The target is an archaeal carrier domain-containing protein.

Target sequence: MTDFEDKLLEILSKVLLLEKNAISDDLRRKDFEAWDSMAHLIIVSEIENEFEIFFEDEEVIDLWTVGDIKKVLSTKLSP

Starting nanobody, numbered sequentially like the target: QVQLVESGGGLVQPGGSLRLSCAASGFTISSNNMGWYRQAPGKQRELVARFFRMLIAIYADSVKGRFTISGDNAKNTVYLQMNSLKPEDTAVYYCNALVPSESDPDRIYSYWGQGTQVTVSS

Computed backbone of the complex, before any changes:
Amino acid sequence: MTDFEDKLLEILSKVLLLEKNAISDDLRRKDFEAWDSMAHLIIVSEIENEFEIFFEDEEVIDLWTVGDIKKVLSTKLSP
Amino acid sequence: QVQLVESGGGLVQPGGSLRLSCAASGFTISSNNMGWYRQAPGKQRELVARFFRMLIAIYADSVKGRFTISGDNAKNTVYLQMNSLKPEDTAVYYCNALVPSESDPDRIYSYWGQGTQVTVSS
């Protein structure tokens, strides 16, 4: 597990009230009731603050799974 | 109906200051994500600052220490205070809001203002 992935899982665990080991890349905000739009905006803001990066508005709207978040985040951390 | 109206742009000399305003209607700024973007001629639009529910402010590296985002709940208005302006800050500045749907718990809408021109030139 990479350092940024562990920090990401901490954010997701806190906001979604899941243990880290219950958070898979396939977890999808459309299919998980606790991950509604408000929780999603909290998650995005926590990530932006933690990693000092920005998501574009289209990225925020189109991030559906944990895997989606990992991919976009890794791109922004590895310019 | 959601609307965002920017104002406060203008012509200013290098080293000067401007304060941009974004008056919001149809939602409350304290409950949503607000942002300022800018677009210079011939360039792609870039994020300048994001303001999460008036609690967390995040800035692009190019403006850190010079620009400050803030809000006034009573006026439902977000501000961008721009200090130590440089010619590179010349752009149209746009206000953006990410607003969750009230009827669909998974839908988020992106709203944009019409923009306000900032020109930094001697």

All structures here are computed, and effects on binding are inferred from their modelled interfaces rather than measured.

## Round 1: S110R

The first edit puts arginine in place of the binder's S110, a CDR3 residue that sits against target D57 and hydrogen-bonds to it. This is predicted to destabilize the complex severely, so the starting design remains the baseline. No reliable pose emerges. Arginine could pair with aspartate in principle, but it is probably too long for this spot.

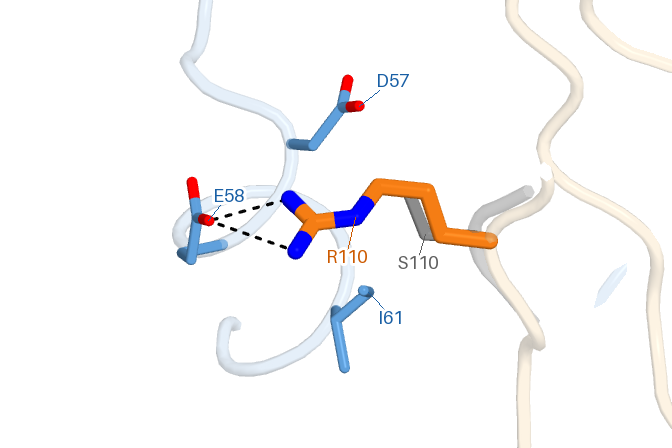
S110R near target D57, E58 and I61, with the old side chain gray, the new one orange and target residues blue. Here and below, any dashes link polar atoms that lie close in one sampled model; the discussion ignores those that don't recur across predictions.

## Round 2: N33D

In CDR1, N33 touches target L41 and hydrogen-bonds to S45. N33D is predicted to be strongly destabilizing and is dropped. The variant has no trustworthy binding mode. Since size hardly changes, the likely cost is a negative charge beside a leucine on an already acidic target.

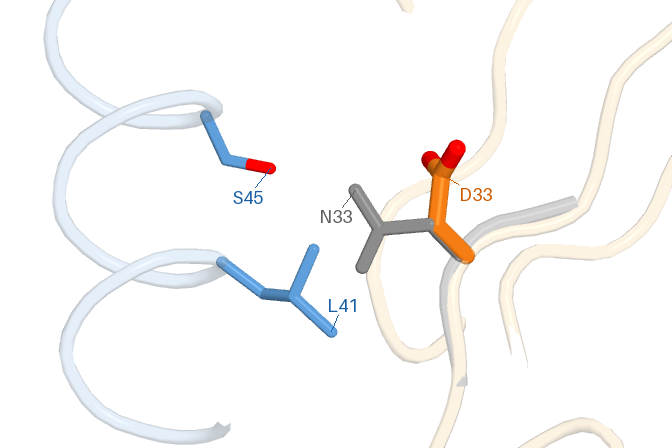
N33D laid onto the baseline pose, near target L41 and S45.

## Round 3: F52Y

F52Y adds a hydroxyl to a CDR2 ring that rests on the target's helical residues L41, I42 and S45. Predicted stability is essentially unchanged, and F52 stays. Tyrosine leaves L41 and I42, keeps S45 and hydrogen-bonds to E48, while binder R45 gains a salt bridge to target E58. The polar gains may simply offset the lost hydrophobic packing.

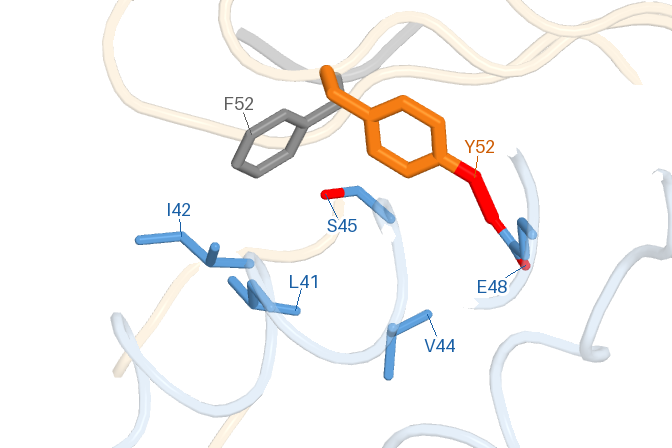
F52Y among target L41, I42, S45 and E48.

## Round 4: D106T

The binder's D106, in CDR3, lies against target K30 and W64, with a backbone hydrogen bond to R29. D106T has no clear effect on the modelled complex and is not kept. Threonine retains all these contacts, suggesting that they do not need aspartate's charge.

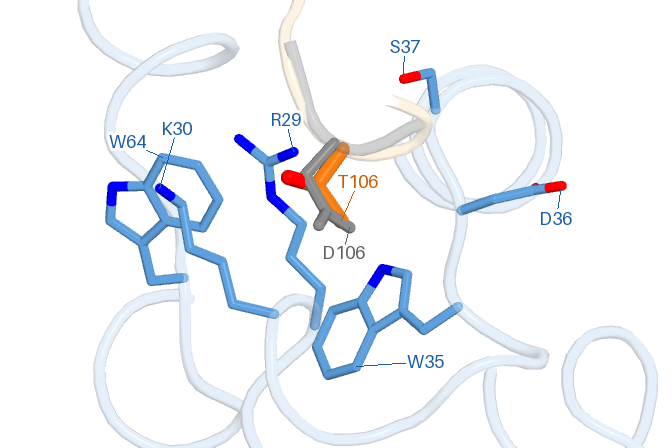
D106T beside target R29, K30 and W64.

## Round 5: R50Q

R50 in CDR2 forms a salt bridge with target E48 and a hydrogen bond to the backbone of F55. Changing it to glutamine is predicted to destabilize the complex badly, so arginine stays. No dependable pose is found. Glutamine can donate hydrogen bonds, but presumably lacks the charge and reach this site needs.

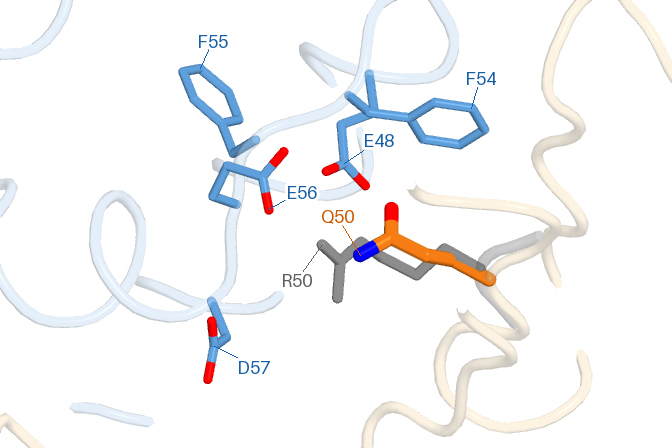
R50Q overlaid on the baseline pose, near target E48 and F55.

## Round 6: R50G

R50G removes the side chain linking the binder to target E48 and F55 altogether. Again the prediction is a large destabilization, and the edit is discarded. The placement is uncertain here too. Both replacements lose the positive charge, which points to the salt bridge as an anchor.

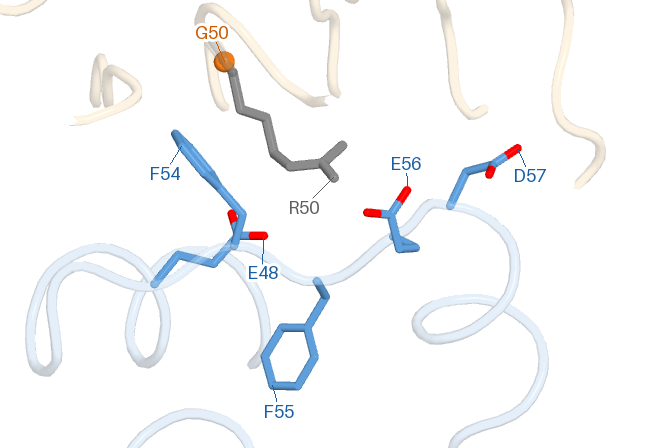
R50G placed on the baseline pose, near target E48 and F55.

## Round 7: I58N and S110A

These edits alter CDR2's I58, which contacts target E48, N49 and F54, and S110, the partner of target D57. Together they are predicted to destabilize the complex, and neither is adopted. N58 keeps only F54, while A110 touches D57 but cannot hydrogen-bond through its side chain. Binder W112 also stops packing against D57, although binder N96 gains a hydrogen bond to it. Either edit could be responsible.

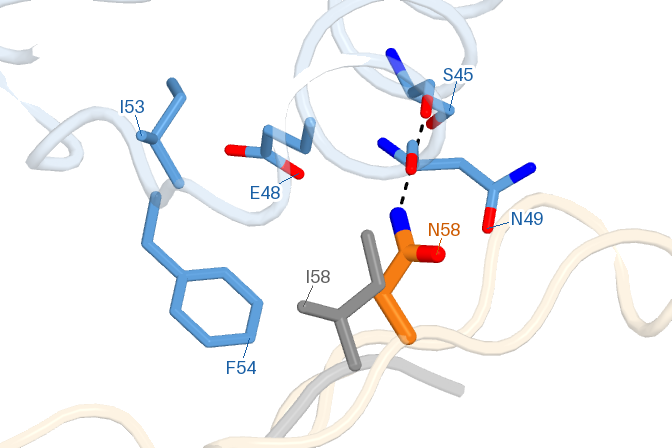
I58N beside target E48, N49 and F54.

## Round 8: I108E

I108 in CDR3 nestles among target S37, H40, L41 and I61. With I108E, the model predicts a sharply destabilized complex, so the baseline holds. There is no credible pose to inspect, but burying a carboxylate against leucine and isoleucine is probably costly.

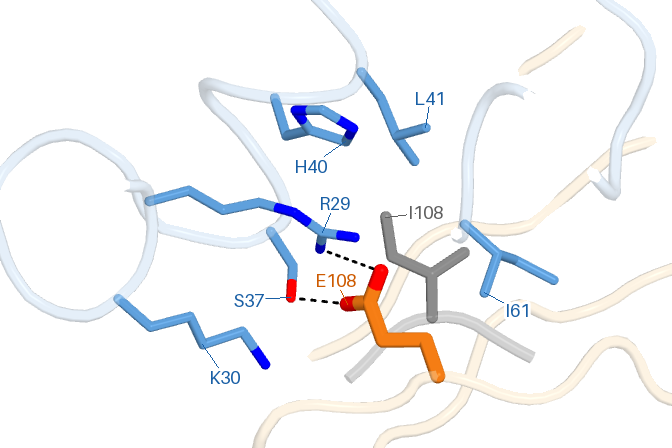
I108E among target S37, H40, L41 and I61.

## Round 9: N33L

N33L replaces the binder amide that touches target L41 and hydrogen-bonds to S45. It is predicted to stabilize the complex and becomes the baseline. Leucine keeps L41 and gives up the hydrogen bond; binder R53 also loses target M38, and binder L98 loses L41. The contacts alone don't explain the gain, though a nonpolar neighbor for L41 fits the results for both leucine and aspartate.

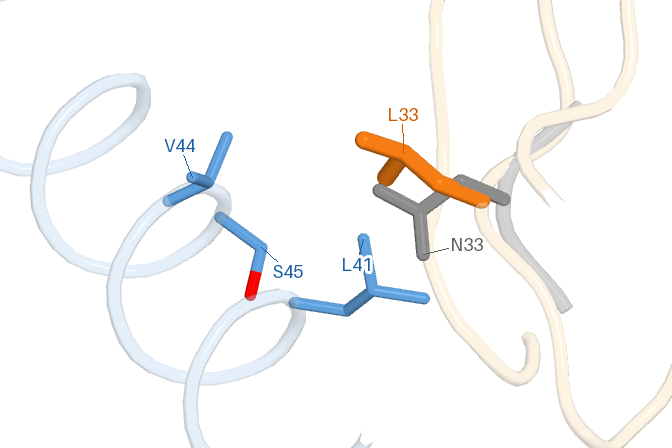
N33L next to target L41 and S45.

## Round 10: I58N

This time I58N comes alone, replacing the isoleucine that contacts target E48, N49 and F54. The complex is predicted to be about as stable as before, and I58 stays. Asparagine preserves those contacts, while binder D61 comes close to the like-charged target E52. This hints that S110A caused the loss in round 7, although the baseline has since changed.

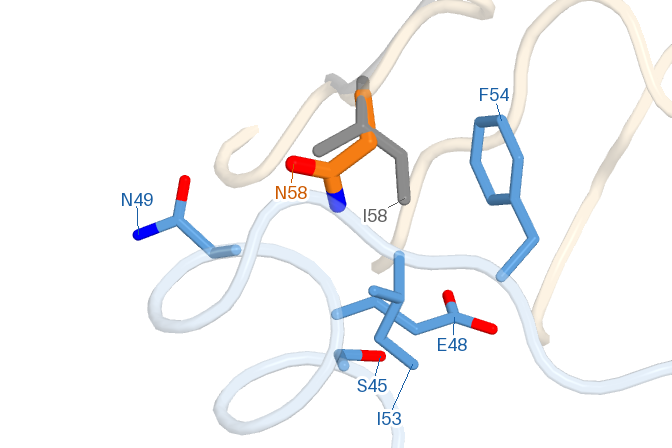
I58N near target E48, N49 and F54.

## Round 11: D106Y

In the current baseline, D106 touches target W64 and bonds to R29 through its backbone. The prediction for D106Y is a stabilized complex, and the edit is carried forward. Tyrosine keeps both contacts and adds K30, W35 and D36. Its broad ring likely covers loop surface that aspartate and threonine are too small to fill.

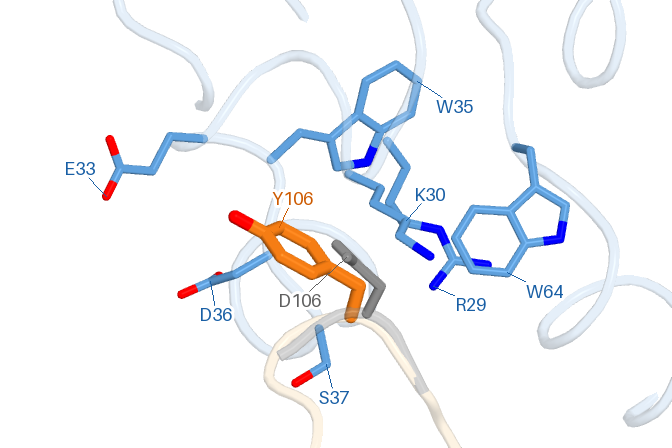
D106Y with target R29, K30, W35, D36 and W64.

## Round 12: I56V and R107S

CDR2's I56 rests against target N49, and CDR3's R107 only grazes target S37. Shortening both leaves predicted stability about level, so the pair is not retained. V56 now just brushes N49, and S107 remains marginal at S37. Neither original side chain seems to contribute much.

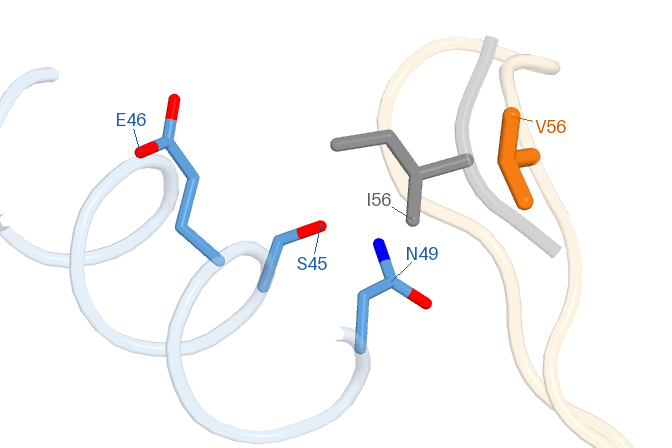
I56V near target S45, E46 and N49.

## Round 13: I58N and R107E

Here the binder's I58, against target E48, N49 and F54, is edited alongside R107, which scarcely reaches S37. The combination is predicted to stabilize the complex, and both edits enter the baseline. N58 holds the same contacts, E107 leans on target W64, and binder Y106 now packs against target E33 and hydrogen-bonds to its backbone. R107E may help seat the loop, given that I58N was neutral earlier, but it is never tested alone.

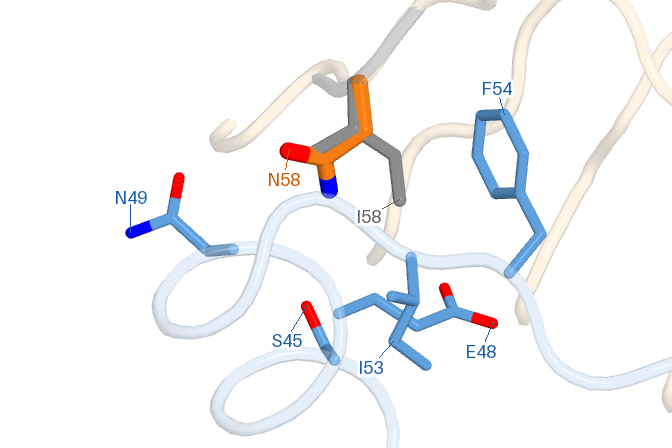
I58N alongside target E48, N49 and F54.

## Round 14: N58M and Y109L

Binder N58 contacts target E48, N49 and F54, whereas Y109 in CDR3 only skims I61. Editing both makes little predicted difference, and the baseline is unchanged. Methionine extends the contacts to E52, and L109 has no consistent target contact. Both positions appear tolerant, unless the effects cancel.

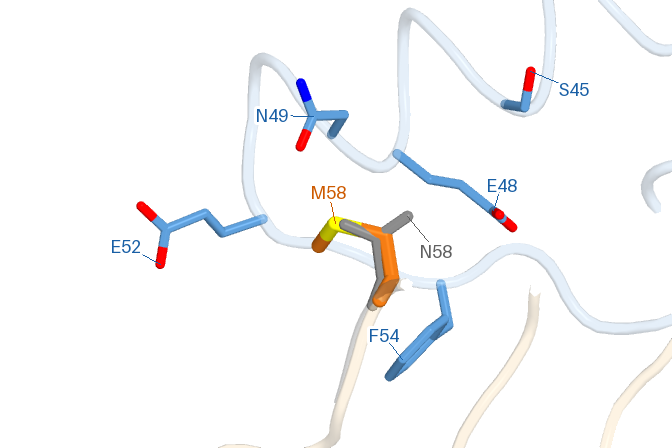
N58M with target E48, N49, E52 and F54.

## Round 15: L98W and Y106V

In CDR3, L98 lies against target D57, V60 and I61, and Y106 spreads across K30, E33, W35, D36 and W64. Swapping in tryptophan and valine is predicted to destabilize the complex greatly, so both edits are rejected.

W98 keeps leucine's partners, but V106 retains only W64 and the backbone bond to R29. Binder I108 loses target I61, and S110 loses D57, which instead bonds with binder Y37 and R50. Crowding by tryptophan and loss of the tyrosine ring are both plausible causes.

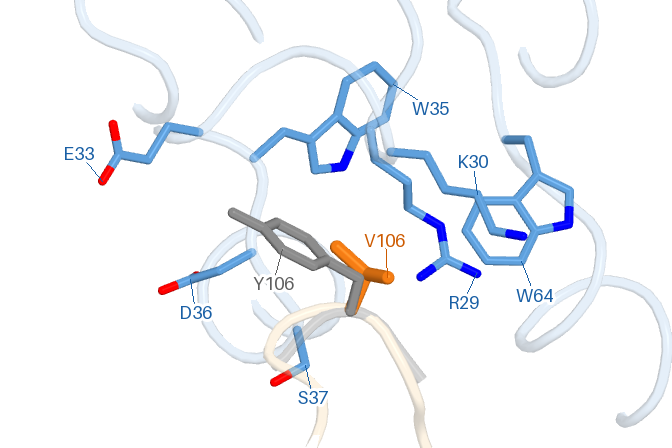
Y106V near target R29, K30, E33, W35, D36 and W64.

## Round 16: F52L

F52L exchanges the binder ring lying on target L41, I42 and S45 for a branched side chain. It is predicted neither to stabilize nor to destabilize the complex appreciably, and F52 stays. Leucine reaches the same residues, so an aromatic ring seems optional.

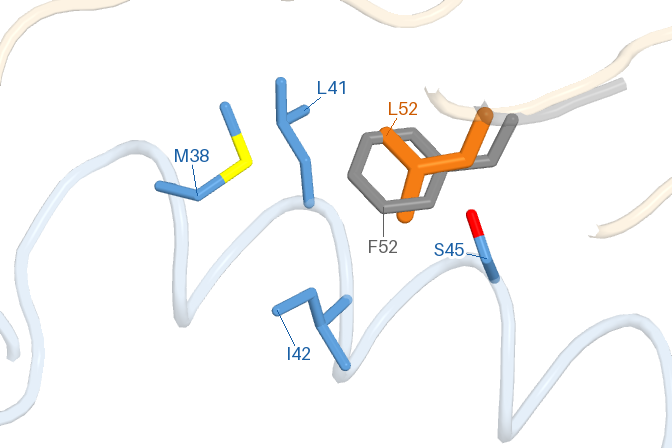
F52L against target L41, I42 and S45.

## The best design and what the target wants

The best design is the round 13 baseline, carrying N33L, I58N, D106Y and R107E. Its interface is confidently modelled, and the complex is predicted to be far more stable than the starting one.

Final sequence: QVQLVESGGGLVQPGGSLRLSCAASGFTISSNLMGWYRQAPGKQRELVARFFRMLIANYADSVKGRFTISGDNAKNTVYLQMNSLKPEDTAVYYCNALVPSESDPYEIYSYWGQGTQVTVSS

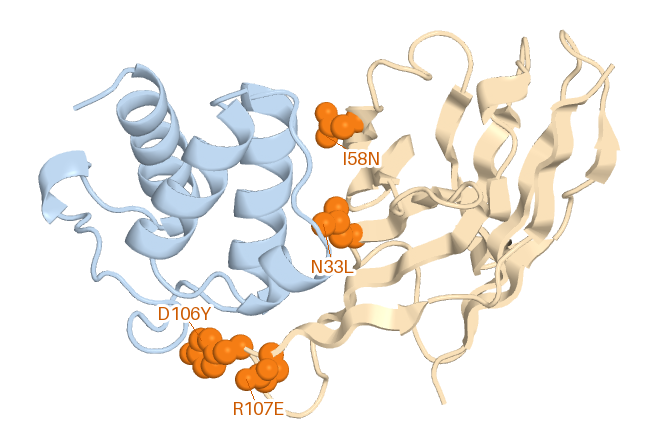
The final complex, with the target pale blue, the binder pale orange and side chains changed from the start as orange spheres.

The predictions favor nonpolar cover around target L41, supplied by binder L33, F52, P100 and I108, with leucine serving equally well at 52. They also favor binder R50 paired with target E48, and a small hydrogen-bonding residue at 110 facing target D57, which binder Y37, R45 and W112 also engage. At the target's loops, tyrosine is preferred at binder position 106, with E107 beside target W64 as a probable help. Binder positions 56, 58 and 109 look more forgiving.

The predictions argue against acidic residues at binder positions 33 and 108, removing R50, placing arginine at 110, and combining tryptophan at 98 with valine at 106.